The target, a surface-adhesin E family protein from Paraburkholderia (possibly one domain of it): MFRKIGLAAALLGSLAIAHASNWQLIATPNSGDIEIDLSSVSRSGSLVKIWLRRVYPNGFNDGSFAKPVSIRQVRWIIDCQRRSVAQGEIVLYDMQHEILFQTRGAPNDFEDVTPDSTGEAIADRLCKQ

The starting antibody Fv, numbered sequentially along each chain (H: marks heavy-chain residues, L: light-chain residues, and target residues have no prefix): VH: EVQLVESGGGLVQPGGSLRLSCAASGYTFTNYAINWVRQAPGKGLEWVGWINILIGLITYAADFKRRFTFSLDTSKSTAYLQMNSLRAEDTAVYYCAKIYYPLFDFSYGMGVWGQGTLVTVSS VL: DIQMTQSPSSLSASVGDRVTITCSASQDIDIQLNWYQQKPGKAPKVLIYFADELASGVPSRFSGSGSGTDFTLTISSLQPEDFATYYCQQFNSPPWTFGQGTKVEIK

Here is the predicted structure of the unmutated complex.
Amino acid sequence: MFRKIGLAAALLGSLAIAHASNWQLIATPNSGDIEIDLSSVSRSGSLVKIWLRRVYPNGFNDGSFAKPVSIRQVRWIIDCQRRSVAQGEIVLYDMQHEILFQTRGAPNDFEDVTPDSTGEAIADRLCKQ
Amino acid sequence: EVQLVESGGGLVQPGGSLRLSCAASGYTFTNYAINWVRQAPGKGLEWVGWINILIGLITYAADFKRRFTFSLDTSKSTAYLQMNSLRAEDTAVYYCAKIYYPLFDFSYGMGVWGQGTLVTVSS
Amino acid sequence: DIQMTQSPSSLSASVGDRVTITCSASQDIDIQLNWYQQKPGKAPKVLIYFADELASGVPSRFSGSGSGTDFTLTISSLQPEDFATYYCQQFNSPPWTFGQGTKVEIK
């Protein structure tokens, strides 16, 4: 058990895997399940950052890419004081879980959280702390 | 406030050329696609094409590919539509529209539109 | 190109009526459909993403449904500000084609 994995654990990447994601299902819209990674929460002042993902078990066919998307992962930046959200880094994975596309997103472009939305539920949960 | 403002419309003769401008403000210009959509008087909406800097794509609808060209001046946060070999059927209001990224979805929905600029092609 | 056909082309309705507009795609577009509202002399405004997800600030009397080739926009209780032209738009395959529009007029 320890031997080959222990070699990987001696590398920094292995310990990062041990601190791995804590994905929790938040919503199941027809456009794909929404999950948040509670282990990725980062707080600074009124800002809370967290990784979200939308999961497409059968693949999402985006006409802009040659391959179906299995996961769209985005870093949310929540301004708890203004109740607004910006989308930071975005990562798209293909059906083989390889990175299909990645960008820094729009981390300074905040938009108000929609009332009675999944986004409001997430902001309410994270901004209480 | 996110705003898009079109300009450069006017009267032009068939076979002529015109350059439309779409000045953007209130957001990080290079992070969002700009669509061009037109509407002939009394008619529906027609997609002309887009320039999507975020994913590195430029796409024209087939009817426009040979006559229309998109370009950008990122230092001025401005998109351009160069129209050549204009025809009477190109008479329309031309809109630019910014895509919106609701909750990490690539819906390509056009969330913010300019007011439009009228192009009239008349012999 | 994917053709989008709306029905009806126009309708007359009274305040408080339930209004239903349909949109048919020439091929399977899954749920990759948006709805827009346009008032005279104004630019369009997005109402719905992905067939059934309301855009920010859109009243809950608007709803969308459908998948594959057949889609519906419903206004459960028509208000004076809802008299407009409505467009569907597919984003399955470029070009991002629109339906021809449905004009909702006051009766």

Every structure and binding effect here was computed, and none was measured.

## Design 1

We began with H:P102L, H:D105Y, L:F50I and L:W96L. In CDR-H3, H:D105 formed a salt bridge with R54 and a backbone hydrogen bond to R72, while H:P102 grazed Q87. In CDR-L2, L:F50 lay against S31 and F60, and in CDR-L3, L:W96 brushed S64.

Predicted affinity decreased sharply, and no reliable pose emerged. Losing a charge pair and an aromatic contact together may have been too much.

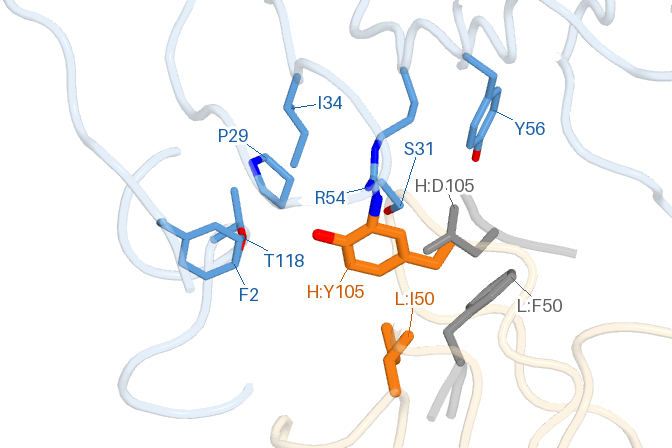
H:D105Y and L:F50I near the target's S31 and R54, with old side chains gray, new ones orange and target residues blue. Here and below, any dashes link polar atoms that lie close in one sampled model; some don't hold up in repeat predictions, and the text doesn't count them.

## Design 2

Next came H:Y32I, H:L57V, H:Y101K and L:P94R. H:Y32, in CDR-H1, touched A106 and hydrogen-bonded to D109, and H:L57, in CDR-H2, rested on S64. The backbone of H:Y101 bonded to Q87, and L:P94 skimmed G63.

This was expected to be a much weaker binder. The complex could not be modelled with confidence, so contacts offered no explanation.

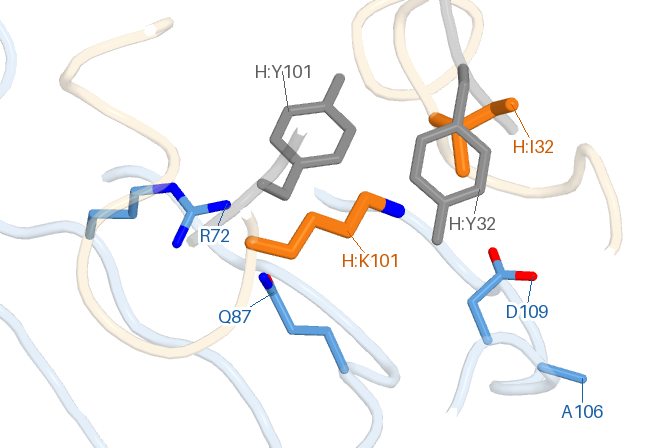
H:Y101K and H:Y32I with R72, Q87, A106 and D109.

## Design 3

H:Y27F changed a CDR-H1 residue that grazed D109, and H:Y101R changed the CDR-H3 residue whose backbone held Q87.

Predicted affinity was essentially unchanged, so we kept the starting design as our template, the best so far. The phenylalanine still grazed D109 and the arginine only brushed Q87, but H:F106 picked up F60 and V69, perhaps offsetting the lost bond.

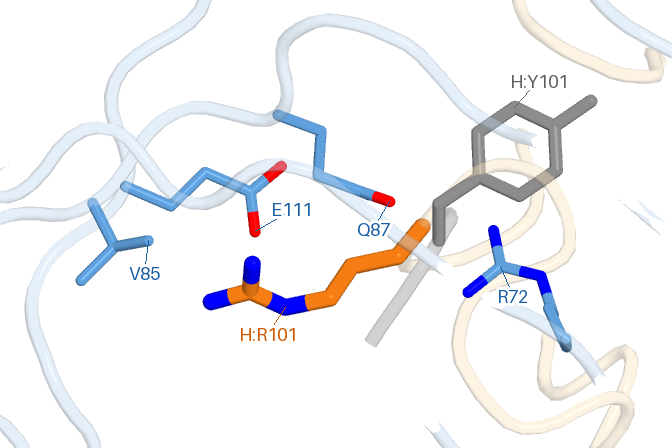
H:Y101R among R72, V85, Q87 and E111.

## Design 4

H:D105T removed the salt bridge partner of R54. L:Q32N shortened a CDR-L1 side chain that lay on F60 and bonded to the backbone of N61.

The pair was predicted to weaken binding greatly and gave no dependable pose. Threonine lacks the charge and asparagine has less reach, and either could have mattered.

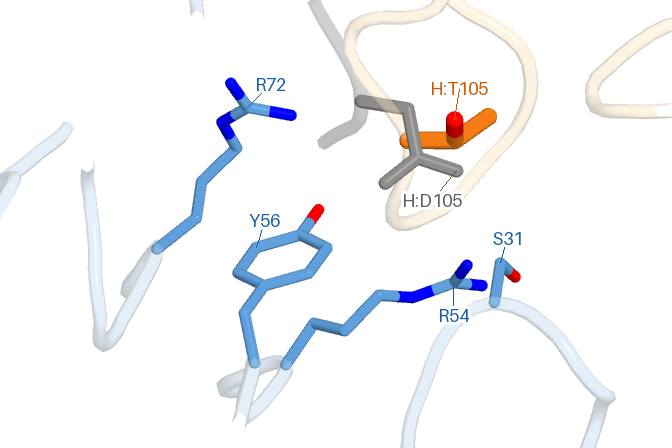
H:D105T with S31, R54, Y56 and R72.

## Design 5

H:F104H altered the CDR-H3 ring nestled among I34, L52, R54, V74 and W76 on the target's strands. With it came L:F91S, at a CDR-L3 residue just touching F60.

Predicted affinity decreased, and the pose was uncertain. A smaller, polar histidine probably suited that largely hydrophobic pocket poorly, though the serine may also have contributed.

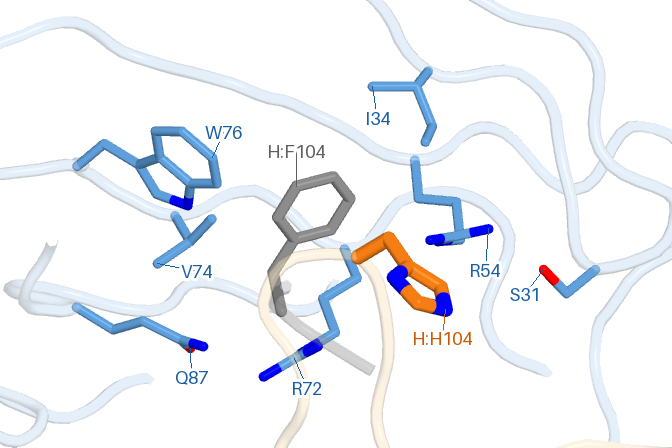
H:F104H, laid onto the earlier pose, among I34, R54, V74 and W76.

## Design 6

H:I55Y enlarged a CDR-H2 residue sitting on F65 and F101. L:P95Y changed a CDR-L3 position with no steady target contact.

The result was expected to be a stronger binder and became the template. The pose shifted, and H:Y55 now reached S64 and L92 as well. H:Y108 gained F60, while CDR-H1 lost packing on A106 and D109. A broad ring plausibly covered the hydrophobic patch better. L:Y95 made no lasting contact, but could have acted indirectly.

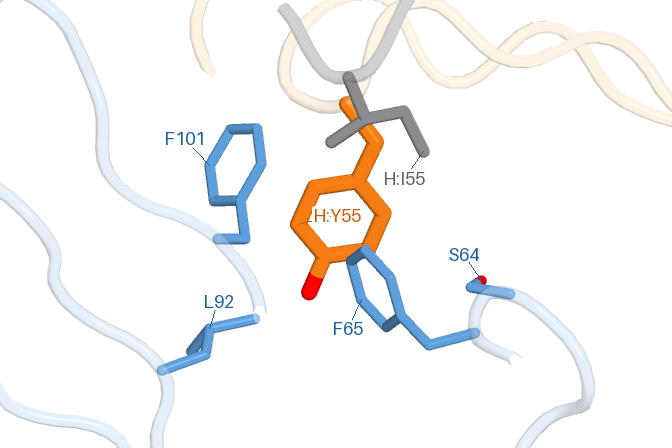
H:I55Y against S64, F65, L92 and F101.

## Design 7

Here we had H:L103I, H:D105N, L:D52N and L:P94E. In CDR-H3, H:L103 rested on W76, and H:D105 by now only grazed R54. L:D52, in CDR-L2, hydrogen-bonded to N30, and L:P94 lay on G63.

Predicted affinity increased, and all four swaps were carried forward. H:I103 added V85, and L:N52 both bonded to N30 and packed against it. H:N105 and L:E94 touched the target only lightly. H:F104 gained T118, G119 and a backbone bond to R54, suggesting a better-seated CDR-H3. With the salt bridge already gone, the aspartate's charge was probably dispensable.

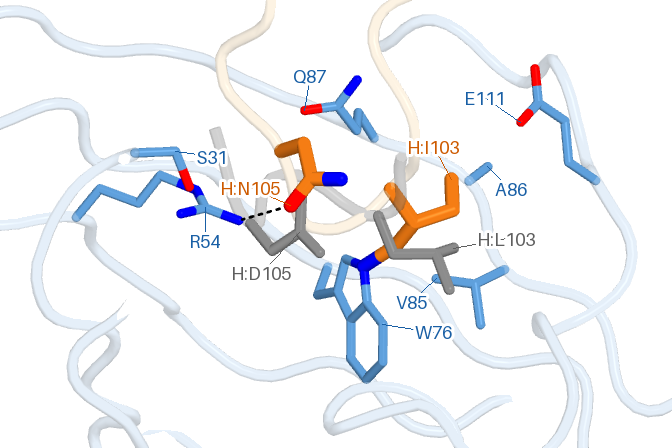
H:L103I and H:D105N near R54, W76, V85 and Q87.

## Design 8

H:W50N replaced a CDR-H2 tryptophan that brushed D62 and S64. L:F50H replaced the ring lying on S31 and F60, at a position whose backbone bonded to N30.

These swaps were predicted to weaken binding. H:N50 had no steady contact, and L:H50 kept only S31. The more polar ring seemed a poorer partner for F60, although removing the bulky tryptophan could also have unsettled the antibody's loops.

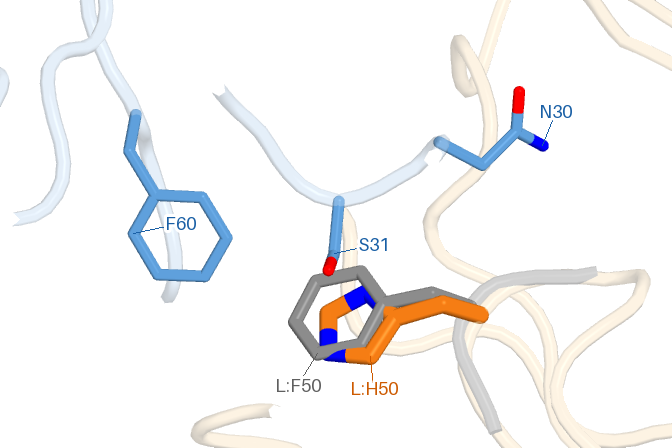
L:F50H beside N30, S31 and F60.

## Design 9

H:Y32I returned, changing the tyrosine that bonded to D109. This time it came with H:G109A, at a CDR-H3 position without steady contact.

Predicted affinity increased, giving us a new template. Neither new side chain held the target. Instead, H:L54 gained I90 and H:Y55 bonded to D62, while H:I103 left W76 and V85, and H:L57 left S64. The benefit was presumably indirect, and it suggested that H:Y32I alone did not explain design 2.

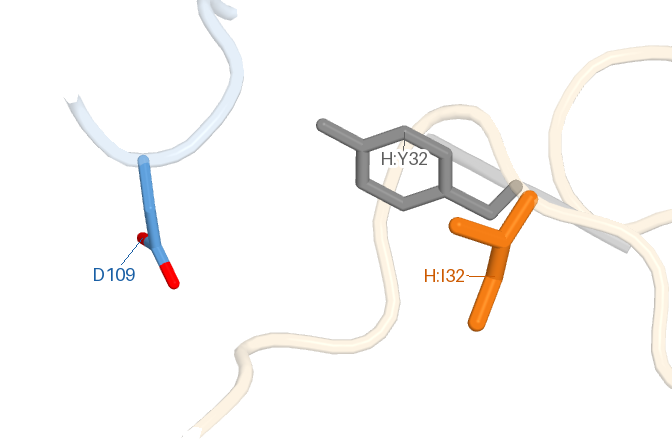
H:Y32I and the target's D109.

## Design 10

We then tried H:Y101K with L:F50L. H:Y101 packed against R72 and made backbone bonds to R72 and Q87, while L:F50 covered N30, S31 and F60.

A much weaker binder was expected. The pose moved, the lysine only grazed Q87, D109 and E111, and the leucine lost N30. Bonds from H:T28 to D109 and H:Y55 to D62 also vanished. Arginine had been tolerated at H:101, so positive charge alone was an unlikely cause; losing flat side chains at both sites may have mattered more.

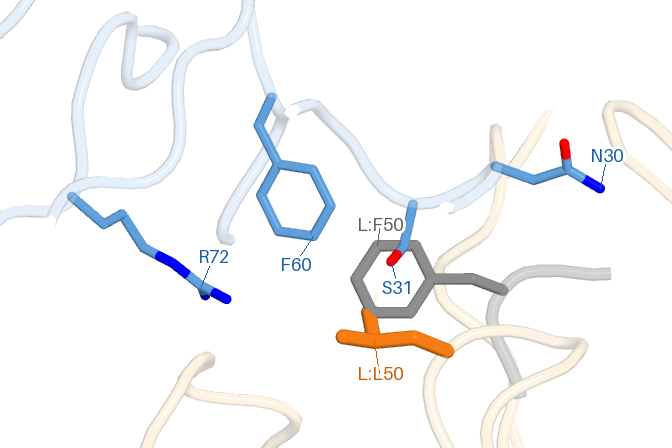
L:F50L with N30, S31, F60 and R72.

## Design 11

This design combined H:Y55F, H:Y100K, H:Y101K and L:N52R. H:Y55 bonded to D62 from its hydrophobic patch, H:Y100 bonded to E111, H:Y101 held R72 and Q87, and L:N52 held N30.

Predicted affinity decreased steeply, with no trustworthy pose. Phenylalanine had no hydroxyl to offer D62, and so much added positive charge near R54 and R72 may have been repulsive.

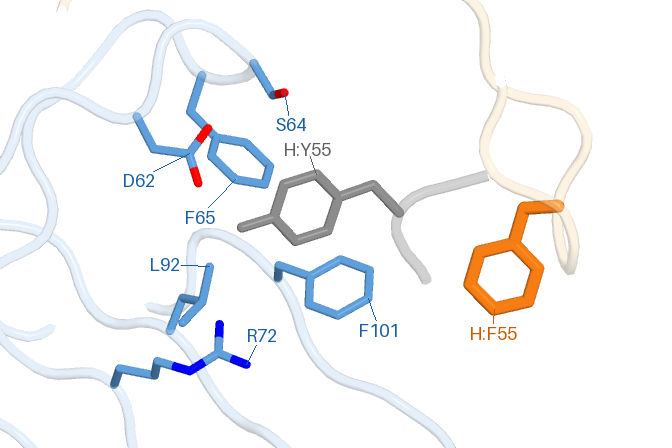
H:Y55F, laid onto the earlier pose, with D62, F65, L92 and F101.

## Design 12

H:N31F changed a CDR-H1 residue that skimmed Q87, I90, A106 and N108. H:Y108R changed a CDR-H3 ring that lay on F60 and hydrogen-bonded to D62.

Together they were predicted to weaken binding. In a shifted pose, H:F31 found no steady partner. H:R108 formed a salt bridge with D62 but gave up F60, and H:Y55 lost its own bond to D62. The new charge pair apparently did not repay those losses.

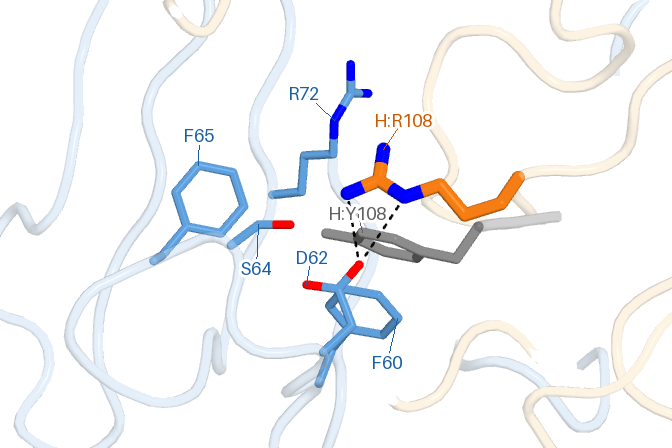
H:Y108R near F60, D62 and R72.

## Design 13

Both swaps were in CDR-H3. H:Y100G removed the tyrosine bonded to E111, and H:F106L replaced a ring resting on R54 and R72.

This was expected to be a stronger binder, and it took over as the template. Neither new residue kept a steady contact, and the only gain was a backbone bond from L:N92 to N61. The contacts hardly explained the outcome, though less bulk may have let the loop settle more easily.

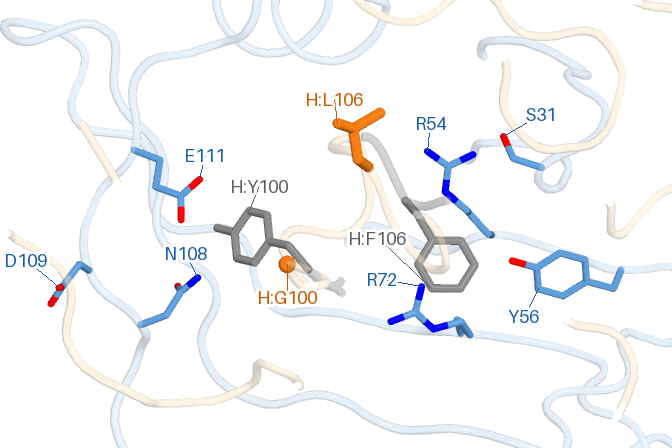
H:F106L and H:Y100G with R54, R72 and E111.

## Design 14

H:Y108F took the hydroxyl from a ring that touched F60, D62 and R72. L:F50Y added one to the ring on N30, S31 and F60.

Predicted affinity decreased greatly. Both rings stayed on F60, but H:F108 lost D62, as did H:Y55, and H:Y101 lost its bond to Q87. L:Y50 kept its backbone bond to N30 but no longer packed there. The hydrogen bonds around D62 looked important, although the paired swaps left the cause open.

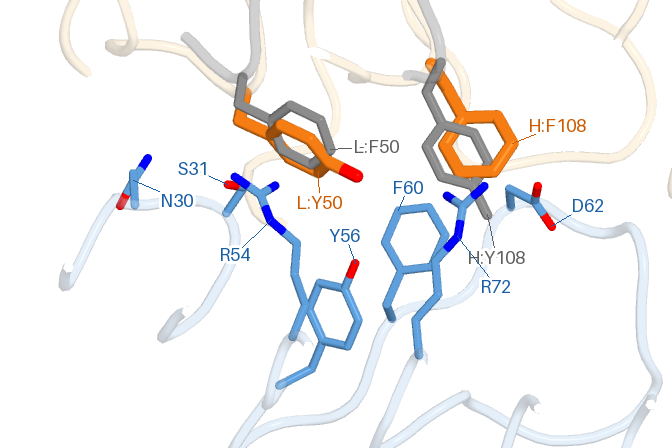
L:F50Y and H:Y108F with N30, S31, F60 and D62.

## Design 15

H:N105H replaced an asparagine now hydrogen-bonded to T114, and L:N52S shortened the one holding N30.

The swaps were predicted to weaken binding, so the template stood. The histidine only brushed R54. The serine still bonded to N30 but no longer packed on it, and L:F50 lost N30 too. Despite a new salt bridge from H:K98 to E111, asparagine's size and shape seemed the better fit.

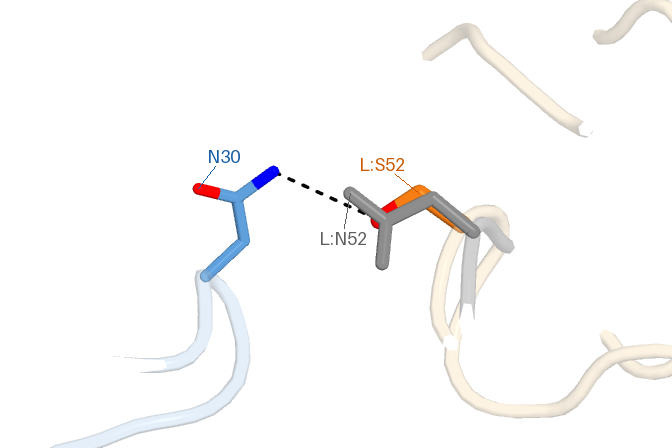
L:N52S next to N30.

## What the predictions favored

Design 13 was the best overall, with a confidently modelled interface and far higher predicted affinity than the start. It carried H:Y32I, H:I55Y, H:Y100G, H:L103I, H:D105N, H:F106L, H:G109A, L:D52N, L:P94E and L:P95Y.

Its sequence: VH: EVQLVESGGGLVQPGGSLRLSCAASGYTFTNIAINWVRQAPGKGLEWVGWINILYGLITYAADFKRRFTFSLDTSKSTAYLQMNSLRAEDTAVYYCAKIGYPIFNLSYAMGVWGQGTLVTVSS VL: DIQMTQSPSSLSASVGDRVTITCSASQDIDIQLNWYQQKPGKAPKVLIYFANELASGVPSRFSGSGSGTDFTLTISSLQPEDFATYYCQQFNSEYWTFGQGTKVEIK

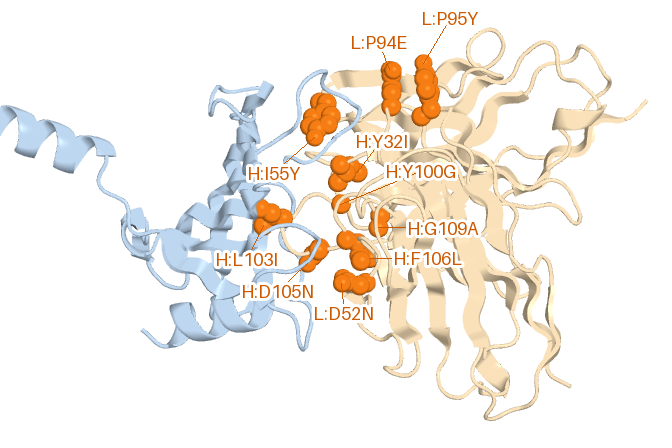
The final complex, with the target pale blue, the binder pale orange and side chains that differ from the start as orange spheres.

Because swaps always came in groups, each preference was an inference. The predictions favored a hydrophobic core, with H:F104 among I34, L52, W76, G119 and I122, and H:I103 on R53 and V74. Beside it, H:Y101 and H:I103 made backbone bonds to Q87, and H:L54 covered I90 and F101.

The target's loop from F60 to F65 appeared to want aromatic rings, with hydroxyls where they could reach D62. H:Y55 and H:Y108 supplied both, while L:F50 and L:Q32 also lay on F60. At the edges, neutral polar side chains did well: L:N52 on N30, H:N105 on T114 and H:T28 on D109. Large rings were dispensable at H:32, H:100 and H:106.

The predictions argued against designs that put a polar ring at H:104, lysine at H:101 or a replacement at L:F50, or that stripped the tyrosine hydroxyls facing D62.